The target is a RidA family protein from Pseudomonadota.

Target sequence: MATITRLRKSRRMSQIVRHGSTIHLAGQIADDCSQAIEGQSQEVFGNIDALLAEIGLTKSSIVFAQMWLSDLADFAGMNSAWEAWVDPEDPPGRATCQVGLARAGARIEILITAAAEG

Starting minibinder sequence: GFSPITPANIRQLRREIRKMLRKARGNPRAERLLRALLREVEAGNPESVSEYVFAAWRYIKRFPKLRDAMVELFAAVFAAIRD

Computed backbone of the complex, before any changes:
Amino acid sequence: MATITRLRKSRRMSQIVRHGSTIHLAGQIADDCSQAIEGQSQEVFGNIDALLAEIGLTKSSIVFAQMWLSDLADFAGMNSAWEAWVDPEDPPGRATCQVGLARAGARIEILITAAAEG
Amino acid sequence: GFSPITPANIRQLRREIRKMLRKARGNPRAERLLRALLREVEAGNPESVSEYVFAAWRYIKRFPKLRDAMVELFAAVFAAIRD
Repeated sequence: MATITRLRKSRRMSQIVRHGSTIHLAGQIADDCSQAIEGQSQEVFGNIDALLAEIGLTKSSIVFAQMWLSDLADFAGMNSAWEAWVDPEDPPGRATCQVGLARAGARIEILITAAAEG
Repeated sequence: GFSPITPANIRQLRREIRKMLRKARGNPRAERLLRALLREVEAGNPESVSEYVFAAWRYIKRFPKLRDAMVELFAAVFAAIRD
């Protein structure tokens, strides 16, 4: 069996990469970066839901979420959106830090690792 | 890879897309995107269906009231076309 599968490829990257039972999503940023942190977070969560659904998974399959904020002042607003979205029975591991983000206006980027049943 | 869409799956997806169309009433662009997706489902081309469901998602995700239902439709589409 091939050990690496790539979906939603563009010139620069794949949105979904499966390596064995491990799923890597490309970093997710909102398309509409004019929104406040709650709106950007909600859009990013929806993108994650859609990408996982393409491969038959849900947010309960998430192992780890790396949260990158452009400004830690947005930490409480991000957490409010996160707590409304995350699977309360199966929350992933998580880390949050402040970084410079590559798209103007972006307040959040999320990097997801998920697991498929092998 | 993708598999051909079975007649049973075409019927199921038609029902789900029509349900989504009712939720999208009053949003002409969402309706156009969903009707285009429906046409591709009925044509049975799984690669085209994959492209159209993503196109619909990119626009419809802007509307919180539609977002969860669209994720469900997305899941149903890929369950029907995924190898």

All the structures here were predicted, and every effect on binding was judged by computation from those structures rather than measured.

We began with K61M, in the binder's third helix, and this mutation was predicted to destabilize the complex severely. In the starting design, the lysine formed salt bridges with the target's D31 and E43, lay against E43, and hydrogen-bonded to the target's N47. Methionine has a similar reach but carries no charge and cannot donate a hydrogen bond from its side chain. With it, the binder could not be placed reliably on the target, probably because those polar links were gone. The starting design remained the running best.

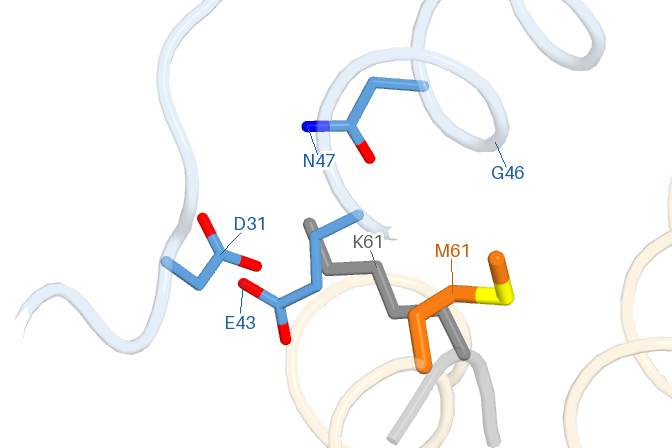
K61M is shown near target residues D31, E43, G46 and N47, with the old side chain in gray, the new one in orange and the target's residues in blue. Dashes in these pictures mark polar contacts in a single prediction; the description keeps to bonds found in a majority of the models.

The next mutant combined V71R and F78K in the fourth helix, and it was far less likely to bind, by the model. V71 had rested against the target's D49, and F78 against its E54. You might expect positive charges to suit those acids, yet no trustworthy binding arrangement emerged. The original packing may have been worth more than the added charge, though we could not separate the two mutations.

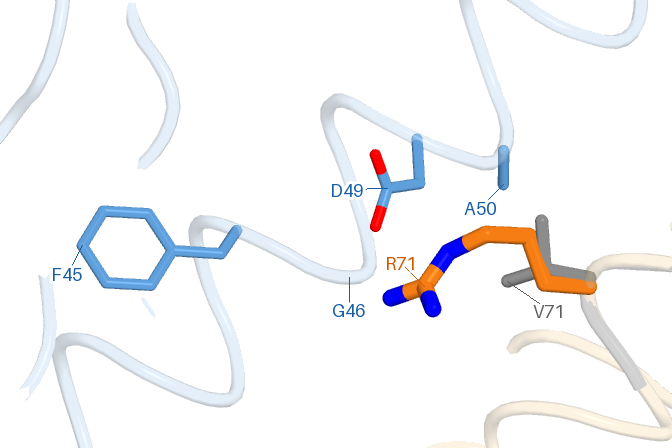
V71R is shown with the mutant laid onto the earlier design's pose, beside target residues F45, G46, D49 and A50.

For V71D with A75L, in the same helix, the predicted effect was strongly negative. Beforehand, V71 met the target's D49 and A75 just grazed its A53; afterwards, the binder's position was uncertain. An aspartate could repel D49, and a leucine could crowd A53. Either or both might have been responsible, and neither was kept.

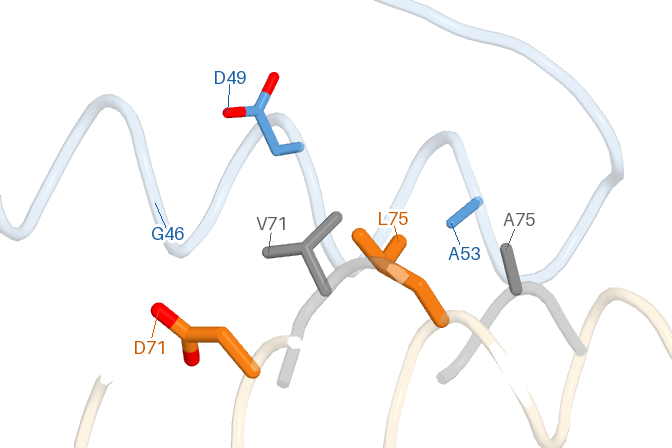
V71D and A75L are shown with target residues G46, D49 and A53.

Back in the third helix, F54W was expected to enhance affinity greatly. The phenylalanine had leaned on the target's R8 and E54. Tryptophan kept the contact with R8, reached the target's A50 and L51, and made a hydrogen bond to its E54. The indole ring offers both a broader nonpolar face and an NH donor, which plausibly suited a patch where nonpolar residues sit beside an acid. This mutant became the running best, and W54 was carried forward.

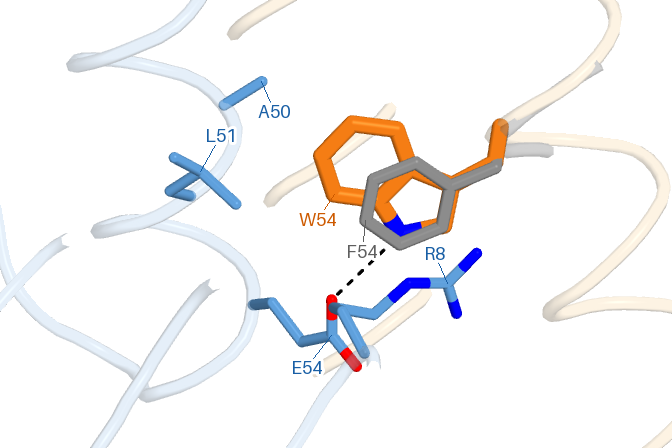
F54W is shown among target residues R8, A50, L51 and E54.

On that background, W54Q together with F78R was predicted to bind much more weakly. The pair removed the tryptophan that spanned the target's R8, A50, L51 and E54, along with the fourth-helix ring that lay on E54. The model found no dependable placement for this mutant. Flexible polar side chains apparently could not stand in for both rings at once.

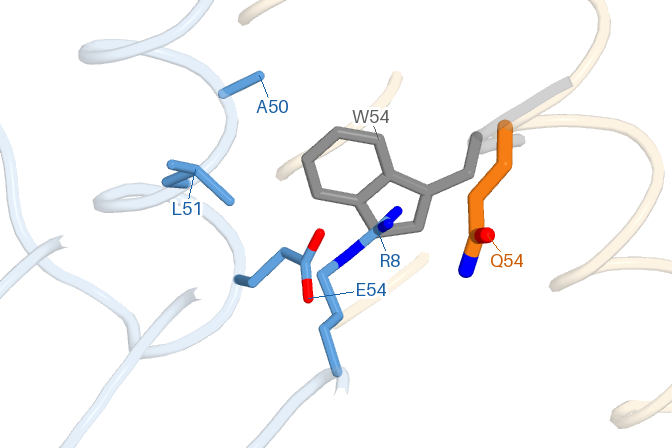
W54Q is shown with target residues R8, A50, L51 and E54.

Then came S50M in the third helix and V71I in the fourth, a pair expected to reduce affinity sharply. The serine had hydrogen-bonded to the target's R8, whereas methionine only brushed R8 and E54. Isoleucine touched more of the target than valine had, adding G46 and A50 to D49, but the binder's R82 lost its contact with the target's I55. So wider contact at one position did not ensure a better prediction. The lost hydrogen bond was a possible cause, though neither mutation was tried alone.

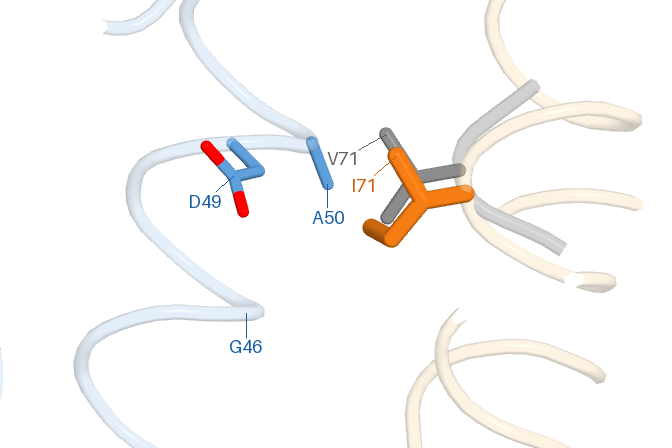
V71I is shown beside target residues G46, D49 and A50.

S3R, in a loop, and S48G, in the third helix, together left predicted affinity about where it was. Neither position made a consistent contact with the target, before or after. Elsewhere, the binder's R82 gained a salt bridge with the target's E54 and lost contact with its I55, with no evident net benefit. The running best stayed as it was.

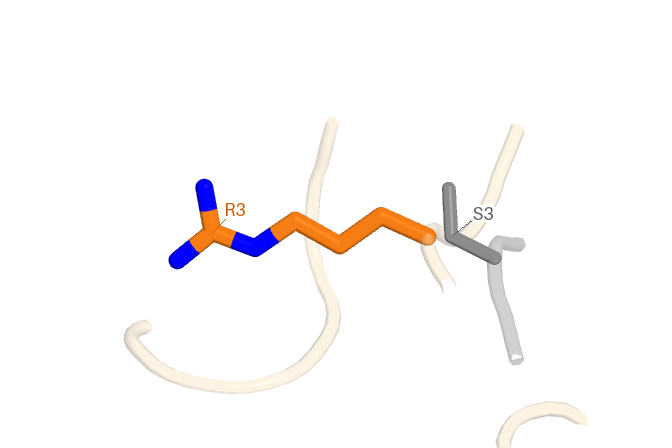
S3R is shown, with no target residue close enough to be drawn.

What about S48G alone? Its predicted effect was essentially neutral. Neither serine nor glycine engaged the target steadily, and although the binder's R82 picked up a contact with the target's G56, that seemed to count for little. This mutant was set aside.

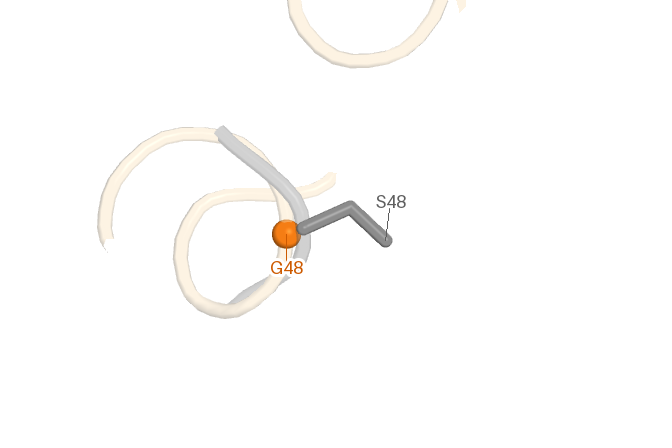
S48G is shown, with no target residue near enough to appear.

Next, F78W in the fourth helix was predicted to destabilize the complex markedly. The tryptophan kept the phenylalanine's contact with the target's E54 and added one with A53, but the binder's S50 lost its hydrogen bond to the target's R8. One reading is that the larger ring shifted how the binder sat. Notice that the same substitution had been favored at binder position 54: the value of extra bulk depended on where it went.

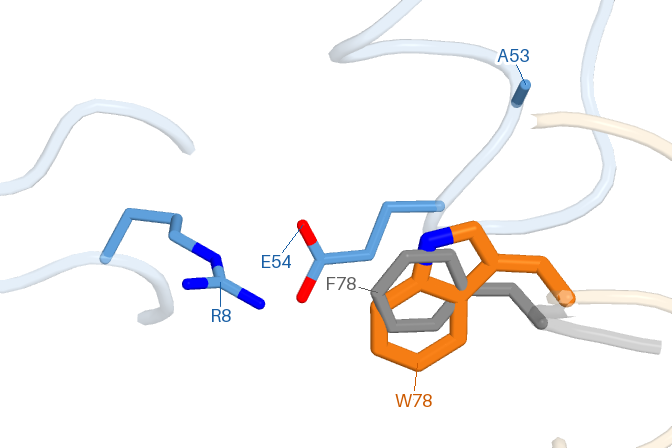
F78W is shown with target residues R8, A53 and E54.

K65E, also in the fourth helix, left the binder about as likely to bind as the running best, by the model. Reversing a charge is a big chemical change, but neither side chain had a lasting contact with the target, which probably explained the indifference. The mutation was not kept.

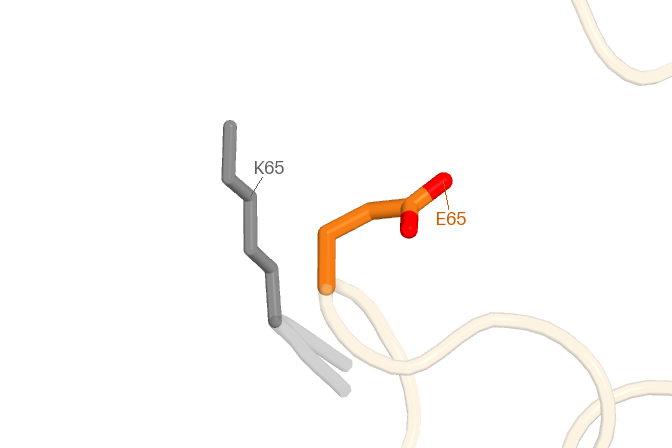
K65E is shown, with no target residue within drawing distance.

With W54E in the third helix, the binder was predicted to bind far more weakly. The glutamate still lay against the target's R8, but it gave up the tryptophan's contacts with A50 and L51. Where there had been a hydrogen bond to the target's E54, two negative charges now sat close together. The losses also spread: the binder's S50 lost its hydrogen bond to R8, and its W57 lost both packing and a hydrogen bond with the target's N47. This suggested that W54 helped hold its neighbors in place on the target.

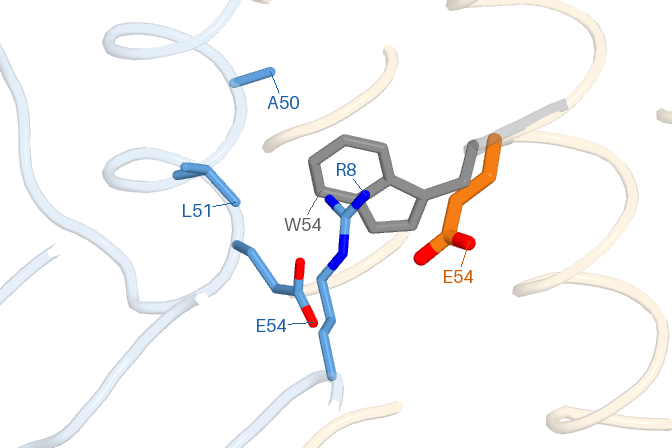
The binder's W54E is shown with target residues R8, A50, L51 and E54.

The mutant pairing K61H with V71A had a strongly negative predicted effect. Histidine still touched the target's E43, but lacked the lysine's salt bridges to D31 and E43 and its hydrogen bond to N47. Alanine no longer made the valine's contact with the target's D49. The binder's W57 and R67 also lost packing against the target's N47 and Q42, respectively, and a salt bridge gained between binder R58 and target D31 did not compensate. Both new side chains may have been too short for their jobs, and histidine is usually uncharged.

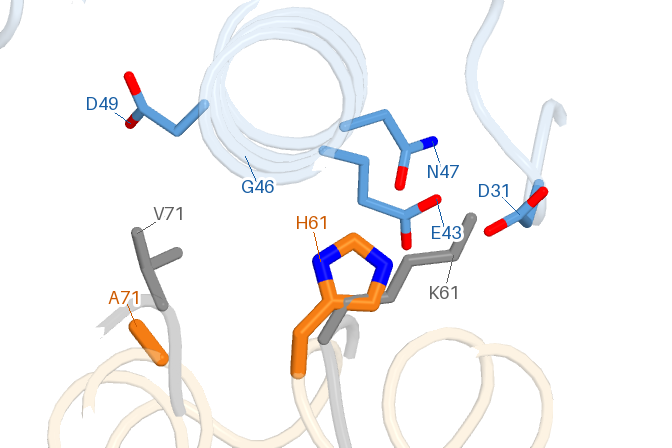
K61H and V71A are shown with target residues D31, E43, G46, N47 and D49.

K61L, on its own, was expected to reduce affinity greatly. Leucine settled against the target's E43 and G46, but could reproduce neither the salt bridges to D31 and E43 nor the hydrogen bond to N47. Taken with the methionine and histidine mutants, this suggested that the acidic patch called for a positive charge on a long side chain. The lysine stayed.

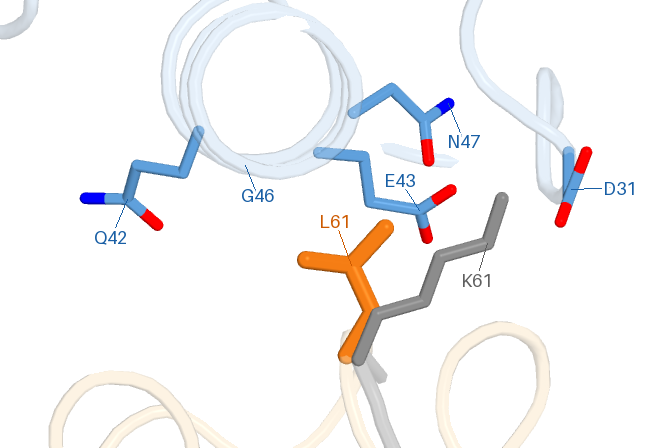
K61L is shown beside target residues D31, Q42, E43, G46 and N47.

Combining K65E with A79E, both in the fourth helix, was predicted to leave the stability of the complex roughly unchanged. Neither position engaged the target consistently in either form. Extra negative charge thus seemed tolerable where it stayed clear of the target's acids, but it earned no place in the running best.

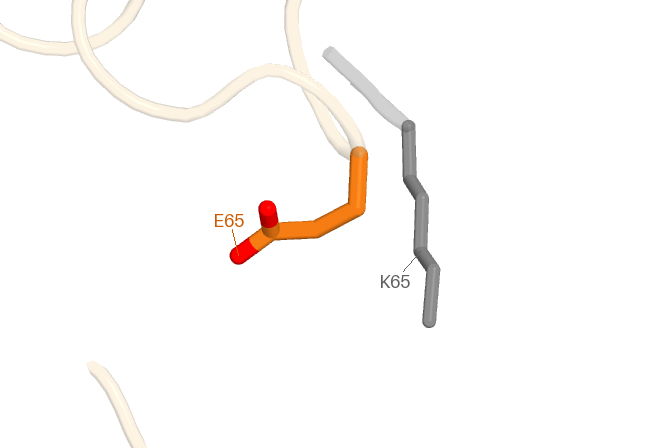
K65E is shown, with no target residue close enough to include.

A24V in the first helix, paired with S48G in the third, made the binder much more likely to bind, by the model. Neither position had a steady contact with the target before or after, and the binder's R67 lost its contact with the target's Q42, so the contacts did not explain the result. Since S48G alone had been neutral, the gain presumably involved A24V, by itself or together with the glycine. A change in the binder's internal packing is one guess. Both mutations joined W54 in the new running best.

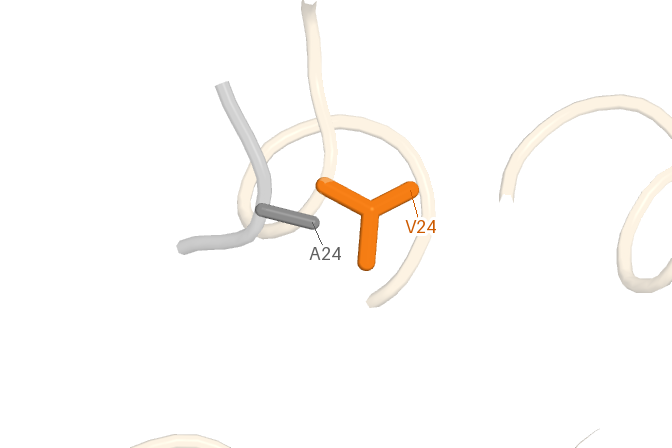
A24V is shown, with no target residue near enough to be drawn.

From there, R67N in the fourth helix was predicted to bind more weakly. In the running best, the arginine lay along the target's E43; the shorter asparagine only skimmed Q42 and G46. The binder's K61 gained some packing against the target's D31, but evidently not enough to compensate. A long, positive side chain probably suited this acidic neighborhood better, and R67 was retained.

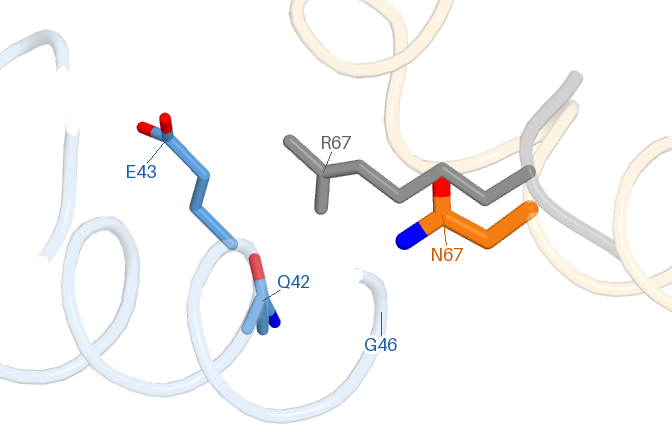
R67N is shown with target residues Q42, E43 and G46.

Farther along that helix, F74M was predicted to stabilize the complex. Phenylalanine and methionine both rested against the target's A50, and the one new feature elsewhere looked unfavorable, with the binder's D68 coming close to the target's similarly charged D49. The contacts therefore offered no clear explanation, although a flexible methionine may have fitted the target's helix more easily than a rigid ring. This mutant became the running best.

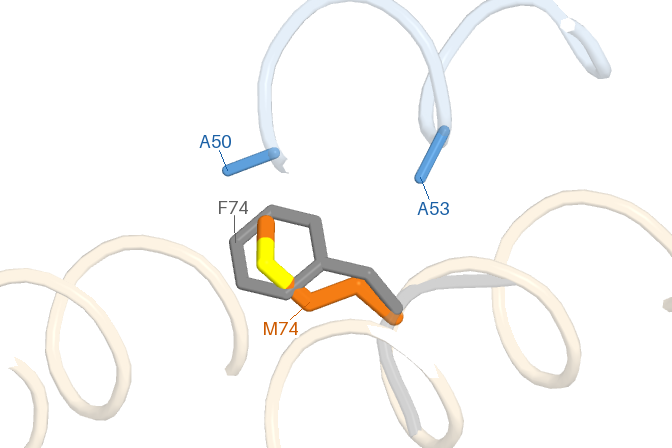
F74M is shown beside target residues A50 and A53.

That design, carrying A24V, S48G, F54W and F74M, was the best overall, and it was predicted to bind far more tightly than the starting design.

Final sequence: GFSPITPANIRQLRREIRKMLRKVRGNPRAERLLRALLREVEAGNPEGVSEYVWAAWRYIKRFPKLRDAMVELMAAVFAAIRD

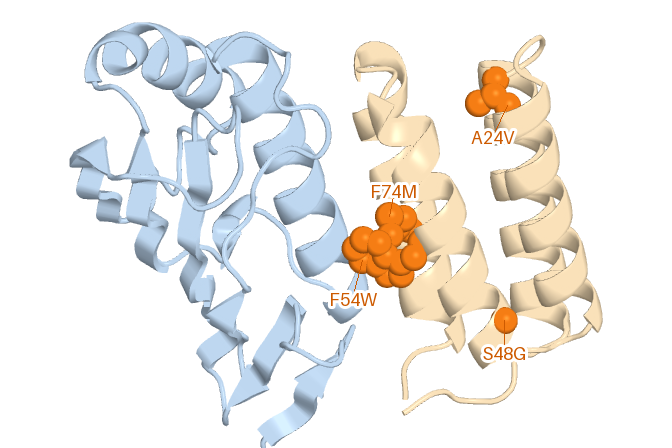
The whole final complex is shown with the target in pale blue, the binder in pale orange and the side chains that differ from the start as orange spheres.

So what did this target want from a binder? The predictions favored an interface carried by the binder's third and fourth helices, with the clearest preferences at two positions. At 54 they favored tryptophan, covering the target's R8, A50 and L51 while hydrogen-bonding to its E54. At 61 they favored lysine, linking to the target's D31, E43 and N47. In support, they preferred arginine to asparagine at 67, beside the target's E43, and methionine to phenylalanine at 74, against its A50.

The best design also kept S50 for a hydrogen bond to the target's R8, a compact V71 against its D49, and F78 against its E54, although positions 50 and 71 were changed only in double mutants. The binder's W57 and R82 made contacts too, but were never varied. Away from the interface, charge changes mattered little, while V24 with G48 was strongly favored. The predictions argued against removing the charge at 61, putting an acid at 54, enlarging the ring at 78, and the combinations that put charged side chains at 71 or 78, even when an opposite charge lay nearby on the target.